The target is a STAS/SEC14 domain-containing protein from Cytophagales, and the chain used here may be only one domain of the full protein. The binder is a minibinder of 74 residues. Every structure and every change in binding described below was computed, and none has been measured.

Target sequence: MNKLFENEACTTAIFESDHDYLLLKLSGKISFEDYKEVMLLLIEKLQQTNIRQIILNSYDLEYDTPKSRIWFLTTFLYKVQCTLGENLWVAIIRPRNAFQKVAISTLVNLVKSQKFLFEIQFCSSQSDALEWFNKFAIKEK

Starting binder sequence: MSEKEERPKRWKRQLAEYYIRESGKGQGITDEHWAQIRKYIKNDQFEKLKKYIEDKKLLSDDEEEKELFEKIIN

Predicted starting complex, target first:
Amino acid sequence: MNKLFENEACTTAIFESDHDYLLLKLSGKISFEDYKEVMLLLIEKLQQTNIRQIILNSYDLEYDTPKSRIWFLTTFLYKVQCTLGENLWVAIIRPRNAFQKVAISTLVNLVKSQKFLFEIQFCSSQSDALEWFNKFAIKEK
Amino acid sequence: MSEKEERPKRWKRQLAEYYIRESGKGQGITDEHWAQIRKYIKNDQFEKLKKYIEDKKLLSDDEEEKELFEKIIN
Repeated sequence: MNKLFENEACTTAIFESDHDYLLLKLSGKISFEDYKEVMLLLIEKLQQTNIRQIILNSYDLEYDTPKSRIWFLTTFLYKVQCTLGENLWVAIIRPRNAFQKVAISTLVNLVKSQKFLFEIQFCSSQSDALEWFNKFAIKEK
Repeated sequence: MSEKEERPKRWKRQLAEYYIRESGKGQGITDEHWAQIRKYIKNDQFEKLKKYIEDKKLLSDDEEEKELFEKIIN
């Protein structure tokens, strides 16, 4: 994997895999500004690479702010639709932290209830995410 | 009338409830507060909702959070 980005606090990172997915890694306690930074960069890197498969690895995420989650729902999702279209596959490794696990699950269920055209799957590992991608992946052109 | 016209209103109500639940954690929101909050949301009374939240100090005074809430209710 090639590291495309990591913030100074080492709480956010983006990696490019040889298997045509991007890995977004969230860990520790993430400020609202660092959250916005990595999420906007993720859109940029998806555009630059033309990759549409994402593993969100939040296993070590301890805290993100309510502002981050609300900004995600009100601003980020709209930007994804406008810039990347609807052909996006997101495998999510949920936080081990019980509170953060509930927080991300609630967020994802809201997204899915609105029939956004993103394909989202909770996976227990990166191995399981790759298996899911192989089963339902869209060939890139 | 149609599902297409009702979906934006339903999303706005869901976001408003989500916002208050997430931003209000640790602020002592009681079941009585929630009953009134849900009533305002159900009736699309978002200006009254905002005033109620402010009067009862149910959310933080963070300016960025206030801007996000304005995006939801507008």

The starting design lies across a largely helical face of the target, and two of its segments do most of the work. Helix 1 of the binder runs over a nonpolar strip. Its Trp11 packs against target Leu73, Leu110 and Gln114, its Leu15 against Leu73, and its Tyr18 against a group that includes Ile70 and Thr106, while also hydrogen bonding to Arg69. Binder Glu22, further along the same helix, forms a salt bridge with target Arg69. Helix 4 and the loop before it cover a second, more basic patch, where binder Asp62 and Glu64 both pair with target Lys67, Glu65 packs against the same lysine, and Leu68 reaches Ile70 and Trp71. Binder Ile72 closes this end against target Thr74. The starting design serves as the first reference, and a mutant takes over that role only when it is predicted to bind better.

The first mutant carries threonine in place of Ser23, near the end of the binder's helix 1. The serine makes only slight contact with target Pro66 and Ile70. The mutant ranks far better and becomes the reference. Yet Thr23 still makes only a glancing contact, now with Ile70 alone. The added methyl group may suit this nonpolar neighbor, but so small a contact does not account for so large a gain.

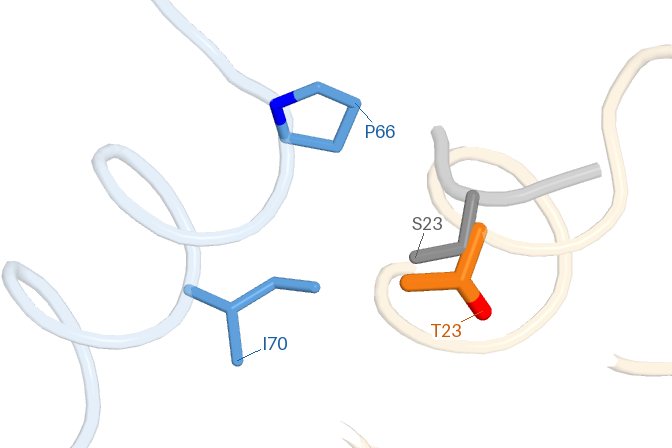
Close-up of threonine in place of Ser23, with the old side chain in gray, the new one in orange, and target residues Pro66 and Ile70 in blue. Only one of the repeated predictions is pictured each time, with dashes for its possible hydrogen bonds; the text counts only contacts that most of the models share.

The next replacement is glutamine in place of Glu47, on the binder's helix 3, where the glutamate has no steady contact with the target. Predicted binding is essentially unchanged, and the reference stays as it was. Gln47 does not meet the target either, so the loss of a negative charge here probably matters little because the position lies away from the interface.

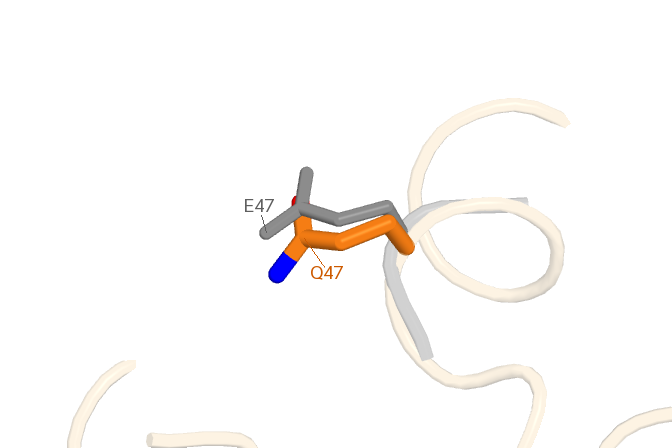
Close-up of glutamine in place of Glu47, a position with no target residue close enough to draw.

Proline then comes in place of Gln14, in the middle of the binder's helix 1. The glutamine packs against target Leu110 and hydrogen bonds to Gln114. This mutant is a far poorer predicted binder and is set aside. Pro14 only grazes Leu110 and Gln114, and although the neighboring Trp11 gains a hydrogen bond to Gln114, it loses its packing on Leu73 and Leu110. Proline fits poorly inside a helix, which probably disturbs Trp11 as well as position 14 itself.

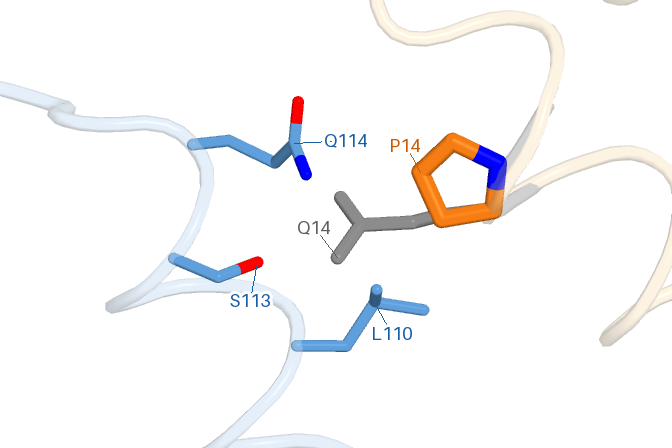
Close-up of proline in place of Gln14, with target residues Leu110, Ser113 and Gln114.

Arginine in place of Lys9 is a conservative replacement on the binder's helix 1, at a residue with no steady target contact. The mutant ranks level with the reference, which is kept. Arg9 makes no steady contact either, and since the positive charge is preserved, there is little reason to expect a difference.

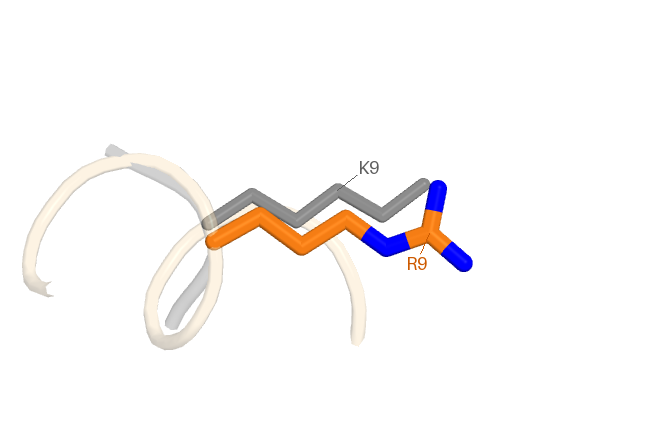
Close-up of arginine in place of Lys9, a position with no target residue close enough to draw.

On the binder's helix 4, glutamine is tried in place of Ile72, whose side chain packs against target Thr74. Predicted affinity is much lower, and the isoleucine remains in the reference. Gln72 still packs on Thr74 and even adds a hydrogen bond from its side chain to the backbone there, but the neighboring Lys71 loses its hydrogen bond to target Thr75. A likely reason is that a polar side chain is a poor substitute for a nonpolar one at this spot, and the new hydrogen bond does not make up for it.

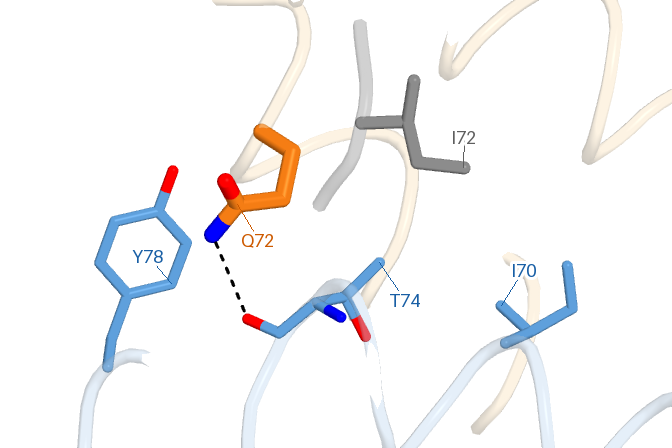
Close-up of glutamine in place of Ile72, with target residues Ile70, Thr74 and Tyr78.

Three replacements arrive together in the next mutant: tryptophan in place of Arg7 and methionine in place of Glu22, both on the binder's helix 1, and valine in place of Ile72 on helix 4. In the reference, Arg7 sits near the like-charged Lys115 of the target, Glu22 forms its salt bridge with Arg69, and Ile72 packs on Thr74. The combination is predicted to weaken binding severely, and none of it is carried forward. Trp7 does find packing against target Tyr78 and Phe116, but Met22 makes only slight contact with Pro66 and Arg69, Val72 scarcely reaches Thr74, and binder Asp62 no longer packs on Lys67. The lost salt bridge is a plausible contributor, though the three effects cannot be separated.

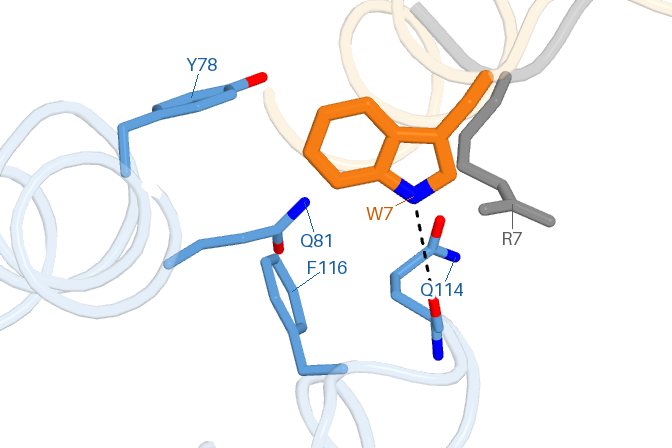
Close-up of tryptophan in place of Arg7, with the old binder laid onto the new pose and target residues Tyr78, Gln81, Gln114 and Phe116.

Lysine in place of Gln27 changes the loop after the binder's helix 1, at a residue with no steady contact. Predicted binding is stronger, and this mutant is the new reference, now holding both Thr23 and Lys27. The lysine has no steady target contact of its own, so the contacts leave the improvement unexplained.

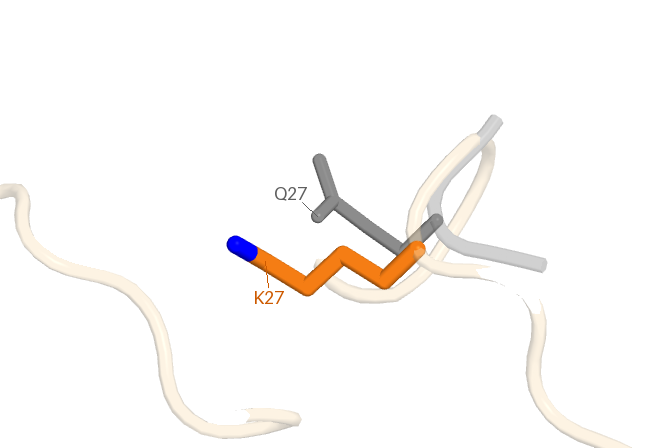
Close-up of lysine in place of Gln27, a position with no target residue close enough to draw.

Aspartate in place of Glu65, on the binder's helix 4, keeps the negative charge but shortens the side chain. The glutamate packs against target Lys67. The shorter residue ranks far worse, and Glu65 is retained. Asp65 hardly reaches Lys67, and the packing of binder Asp62 on that same lysine is lost too. Charge alone appears insufficient here; the length of the side chain seems to matter.

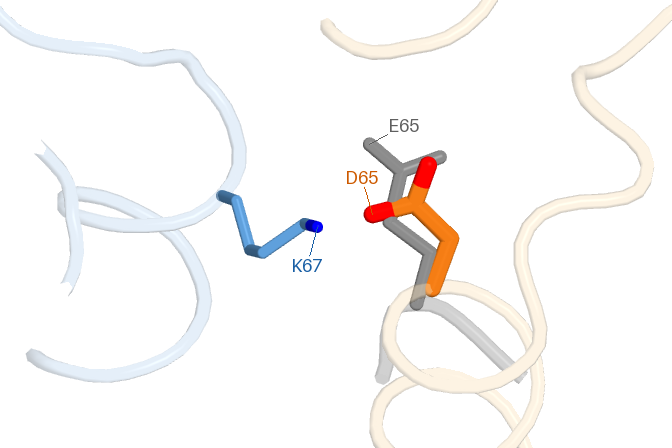
Close-up of aspartate in place of Glu65, with target residue Lys67.

Methionine in place of Trp11 tests the largest side chain on the binder's helix 1. In the current reference, this tryptophan packs on target Leu73, Leu110, Gln114 and Phe116. The mutant is a much poorer predicted binder, and the tryptophan stays. Of those four contacts, Met11 keeps only the packing on Gln114. Methionine is nonpolar but smaller and not aromatic, and it probably cannot cover the same surface.

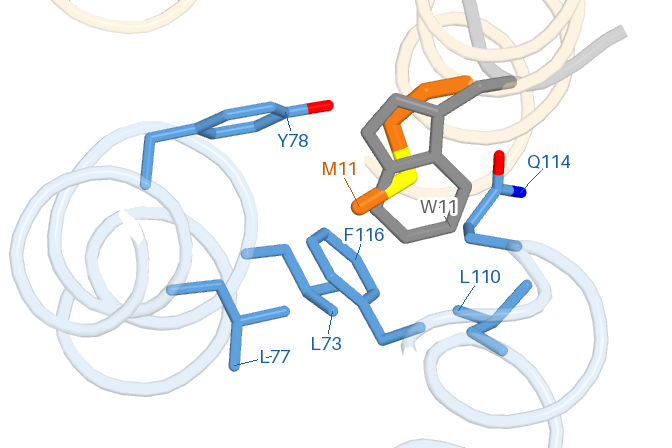
Close-up of methionine in place of Trp11, with target residues Leu73, Leu77, Tyr78, Leu110, Gln114 and Phe116.

Asparagine in place of Ser60 falls in the loop before the binder's helix 4, at a residue without steady target contact. It brings no real change in predicted affinity, and the reference is left as it stands. Asn60 also stays clear of the target, in keeping with the flat result for this swap of one small polar residue for another.

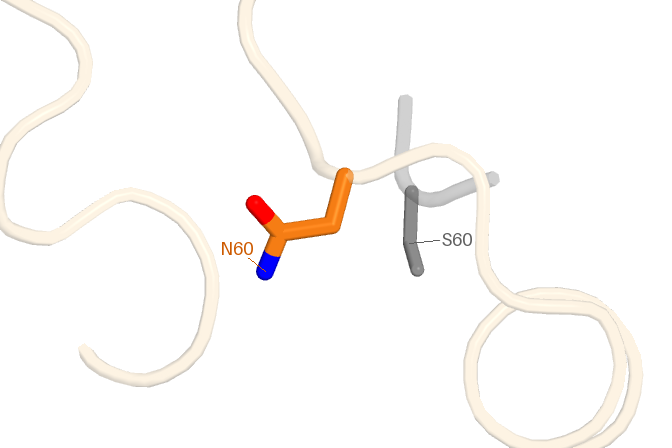
Close-up of asparagine in place of Ser60, a position with no target residue close enough to draw.

Glutamate in place of Leu15, on the binder's helix 1, puts a charge where a nonpolar side chain packs on target Leu73. The mutant ranks about even with the reference and is not adopted. Glu15 still packs on Leu73, and it adds both packing and a hydrogen bond to target Tyr78. Around it, binder Arg10 gains a hydrogen bond to the backbone of Ser113, while Trp11 trades its packing on Leu73 and Leu110 for packing on Tyr78 and a hydrogen bond to the backbone of Gln114. Binder Tyr18 loses its hydrogen bond to Arg69. The new polar contacts may roughly offset the packing that is given up.

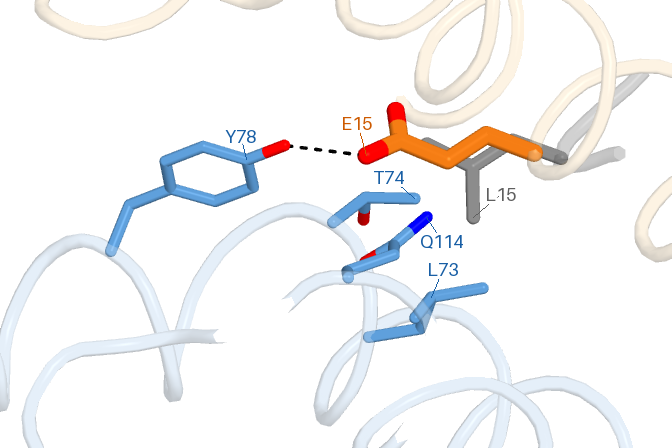
Close-up of glutamate in place of Leu15, with target residues Leu73, Thr74, Tyr78 and Gln114.

Another triple mutant has lysine in place of Pro8 on the binder's helix 1, glycine in place of Ile53 on helix 3, and asparagine in place of Ser60 once more. None of the three original residues has a steady target contact. The mutant is a better predicted binder, and all three replacements enter the reference. None of the new side chains meets the target steadily, and two existing contacts disappear: the hydrogen bond from binder Gln14 to Gln114 and the packing of Asp62 on Lys67. The contacts therefore do not explain the gain. Asn60 alone made no difference earlier, which points toward the other two replacements or the combination, without settling which.

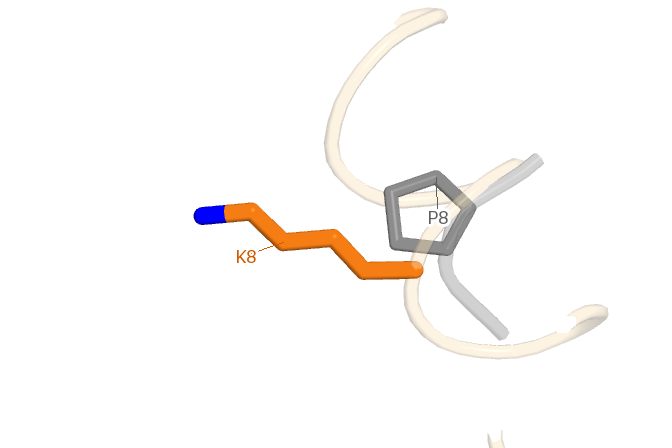
Close-up of lysine in place of Pro8, a position with no target residue close enough to draw.

The following mutant combines phenylalanine in place of Trp11, serine in place of Thr23, and serine in place of Glu65. In the reference, Trp11 packs on target Leu73, Leu110, Gln114 and Phe116 and hydrogen bonds to Tyr78, Thr23 lightly touches Ile70, and Glu65 packs on Lys67. Predicted binding is weaker, so the reference keeps all three of its residues. Phe11 retains much of the packing and adds Tyr78, but it loses Leu73 and the hydrogen bond. Ser23 has no steady contact, Ser65 only brushes Lys67, and binder Leu68 no longer packs on that lysine. Two small gains, a hydrogen bond from Gln14 to Gln114 and packing of Glu22 on Pro66, do not rescue the mutant. Smaller side chains at all three positions probably cover less of the target, but their shares cannot be divided.

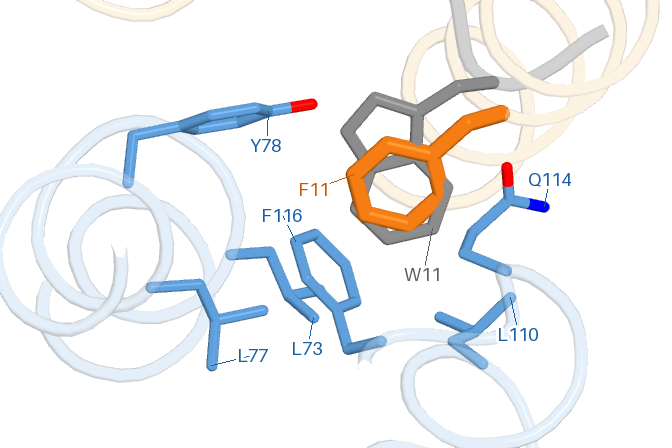
Close-up of phenylalanine in place of Trp11, with target residues Leu73, Leu77, Tyr78, Leu110, Gln114 and Phe116.

Next come isoleucine in place of Leu15 and leucine in place of Tyr18, both on the binder's helix 1, with proline in place of Lys71 on helix 4. Leu15 packs on target Leu73. Tyr18 packs on Arg69, Ile70, Leu73 and Leu110 and hydrogen bonds to Arg69, while Lys71 hydrogen bonds to Thr75. The mutant ranks far worse and is dropped. The model does not settle on a trustworthy placement for this binder, so no new contacts can be read. Proline within a helix is one plausible cause, and the loss of the tyrosine's polar group is another.

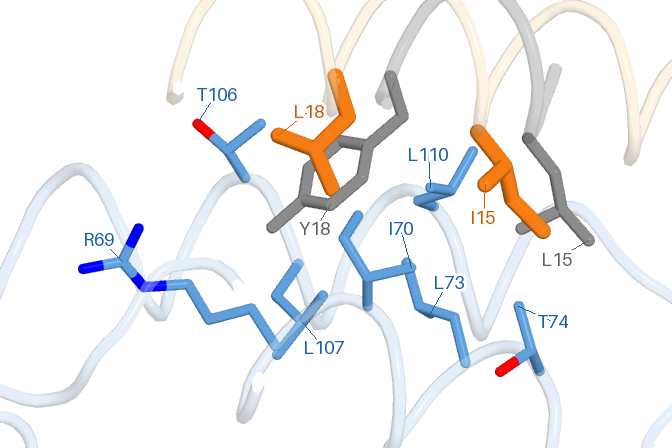
Close-up of leucine in place of Tyr18 and isoleucine in place of Leu15, with target residues Arg69, Ile70, Leu73, Thr74, Thr106, Leu107 and Leu110.

Glutamine in place of Asp62 probes the loop before the binder's helix 4, where the aspartate forms a salt bridge with target Lys67. Predicted affinity is lower, and the aspartate is kept. Gln62 has only a faint contact with Lys67. Having no charge, it cannot replace the salt bridge, which is the likely reason for the loss.

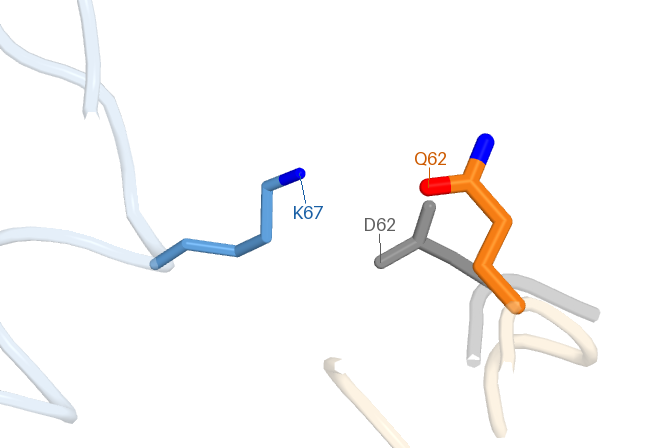
Close-up of glutamine in place of Asp62, with target residue Lys67.

Tryptophan in place of Asp62 offers a large aromatic surface at the same position, again at the cost of the salt bridge with Lys67. It is predicted to weaken binding greatly, and the reference is unchanged. Trp62 does pack on Lys67, but binder Leu68 loses its own packing there. Contact without a negative charge seems a poor exchange at this position, and the bulk may also disturb the neighboring helix.

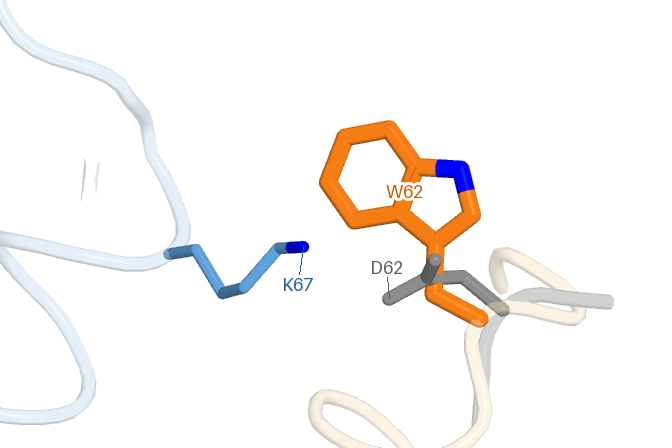
Close-up of tryptophan in place of Asp62, with target residue Lys67.

The best design overall is therefore the mutant that brought in Lys8, Gly53 and Asn60 on top of Thr23 and Lys27. It ranks far better than the starting design, and its interface is modelled with confidence. The original anchors remain, with Trp11 now also reaching target Phe116 and Tyr78, and Gln14 hydrogen bonding to Ser113.

Final binder sequence: MSEKEERKKRWKRQLAEYYIRETGKGKGITDEHWAQIRKYIKNDQFEKLKKYGEDKKLLNDDEEEKELFEKIIN

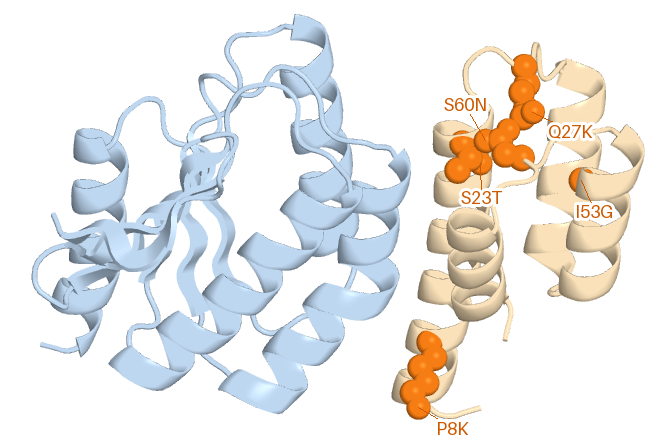
The whole final complex, with the target in pale blue, the binder in pale orange, and the side chains that differ from the starting design shown as orange spheres.

Taken together, the predictions favor a binder that meets two kinds of surface on this target. Against the nonpolar strip around Leu73, Leu110 and Phe116, position 11 calls for a broad aromatic side chain: tryptophan is preferred, methionine is much worse, and phenylalanine has been tried only alongside other replacements. Position 72 favors a nonpolar side chain against Thr74, and glutamine is a poor choice there. Position 15 is more forgiving, since leucine and glutamate rank about equally.

Against the basic patch, Lys67 favors acidic partners. Position 62 needs its aspartate, as neither a neutral polar residue nor a large aromatic one makes up for the lost charge. Position 65 favors the full length of glutamate over aspartate. Glu22 and Tyr18, which both engage Arg69, look worth keeping, but they have been replaced only in combinations, so their individual value remains uncertain. Glu64 and Leu68 also make substantial contacts, though neither has been tested. Proline is best avoided at position 14 in helix 1, and it is suspect at position 71 in helix 4.

Beyond the direct contacts, the predictions favor threonine at position 23 and lysine at position 27, for reasons the contacts do not show. Positions 9, 47 and 60 tolerate the conservative replacements tried there, which leaves them open to choices made for other purposes.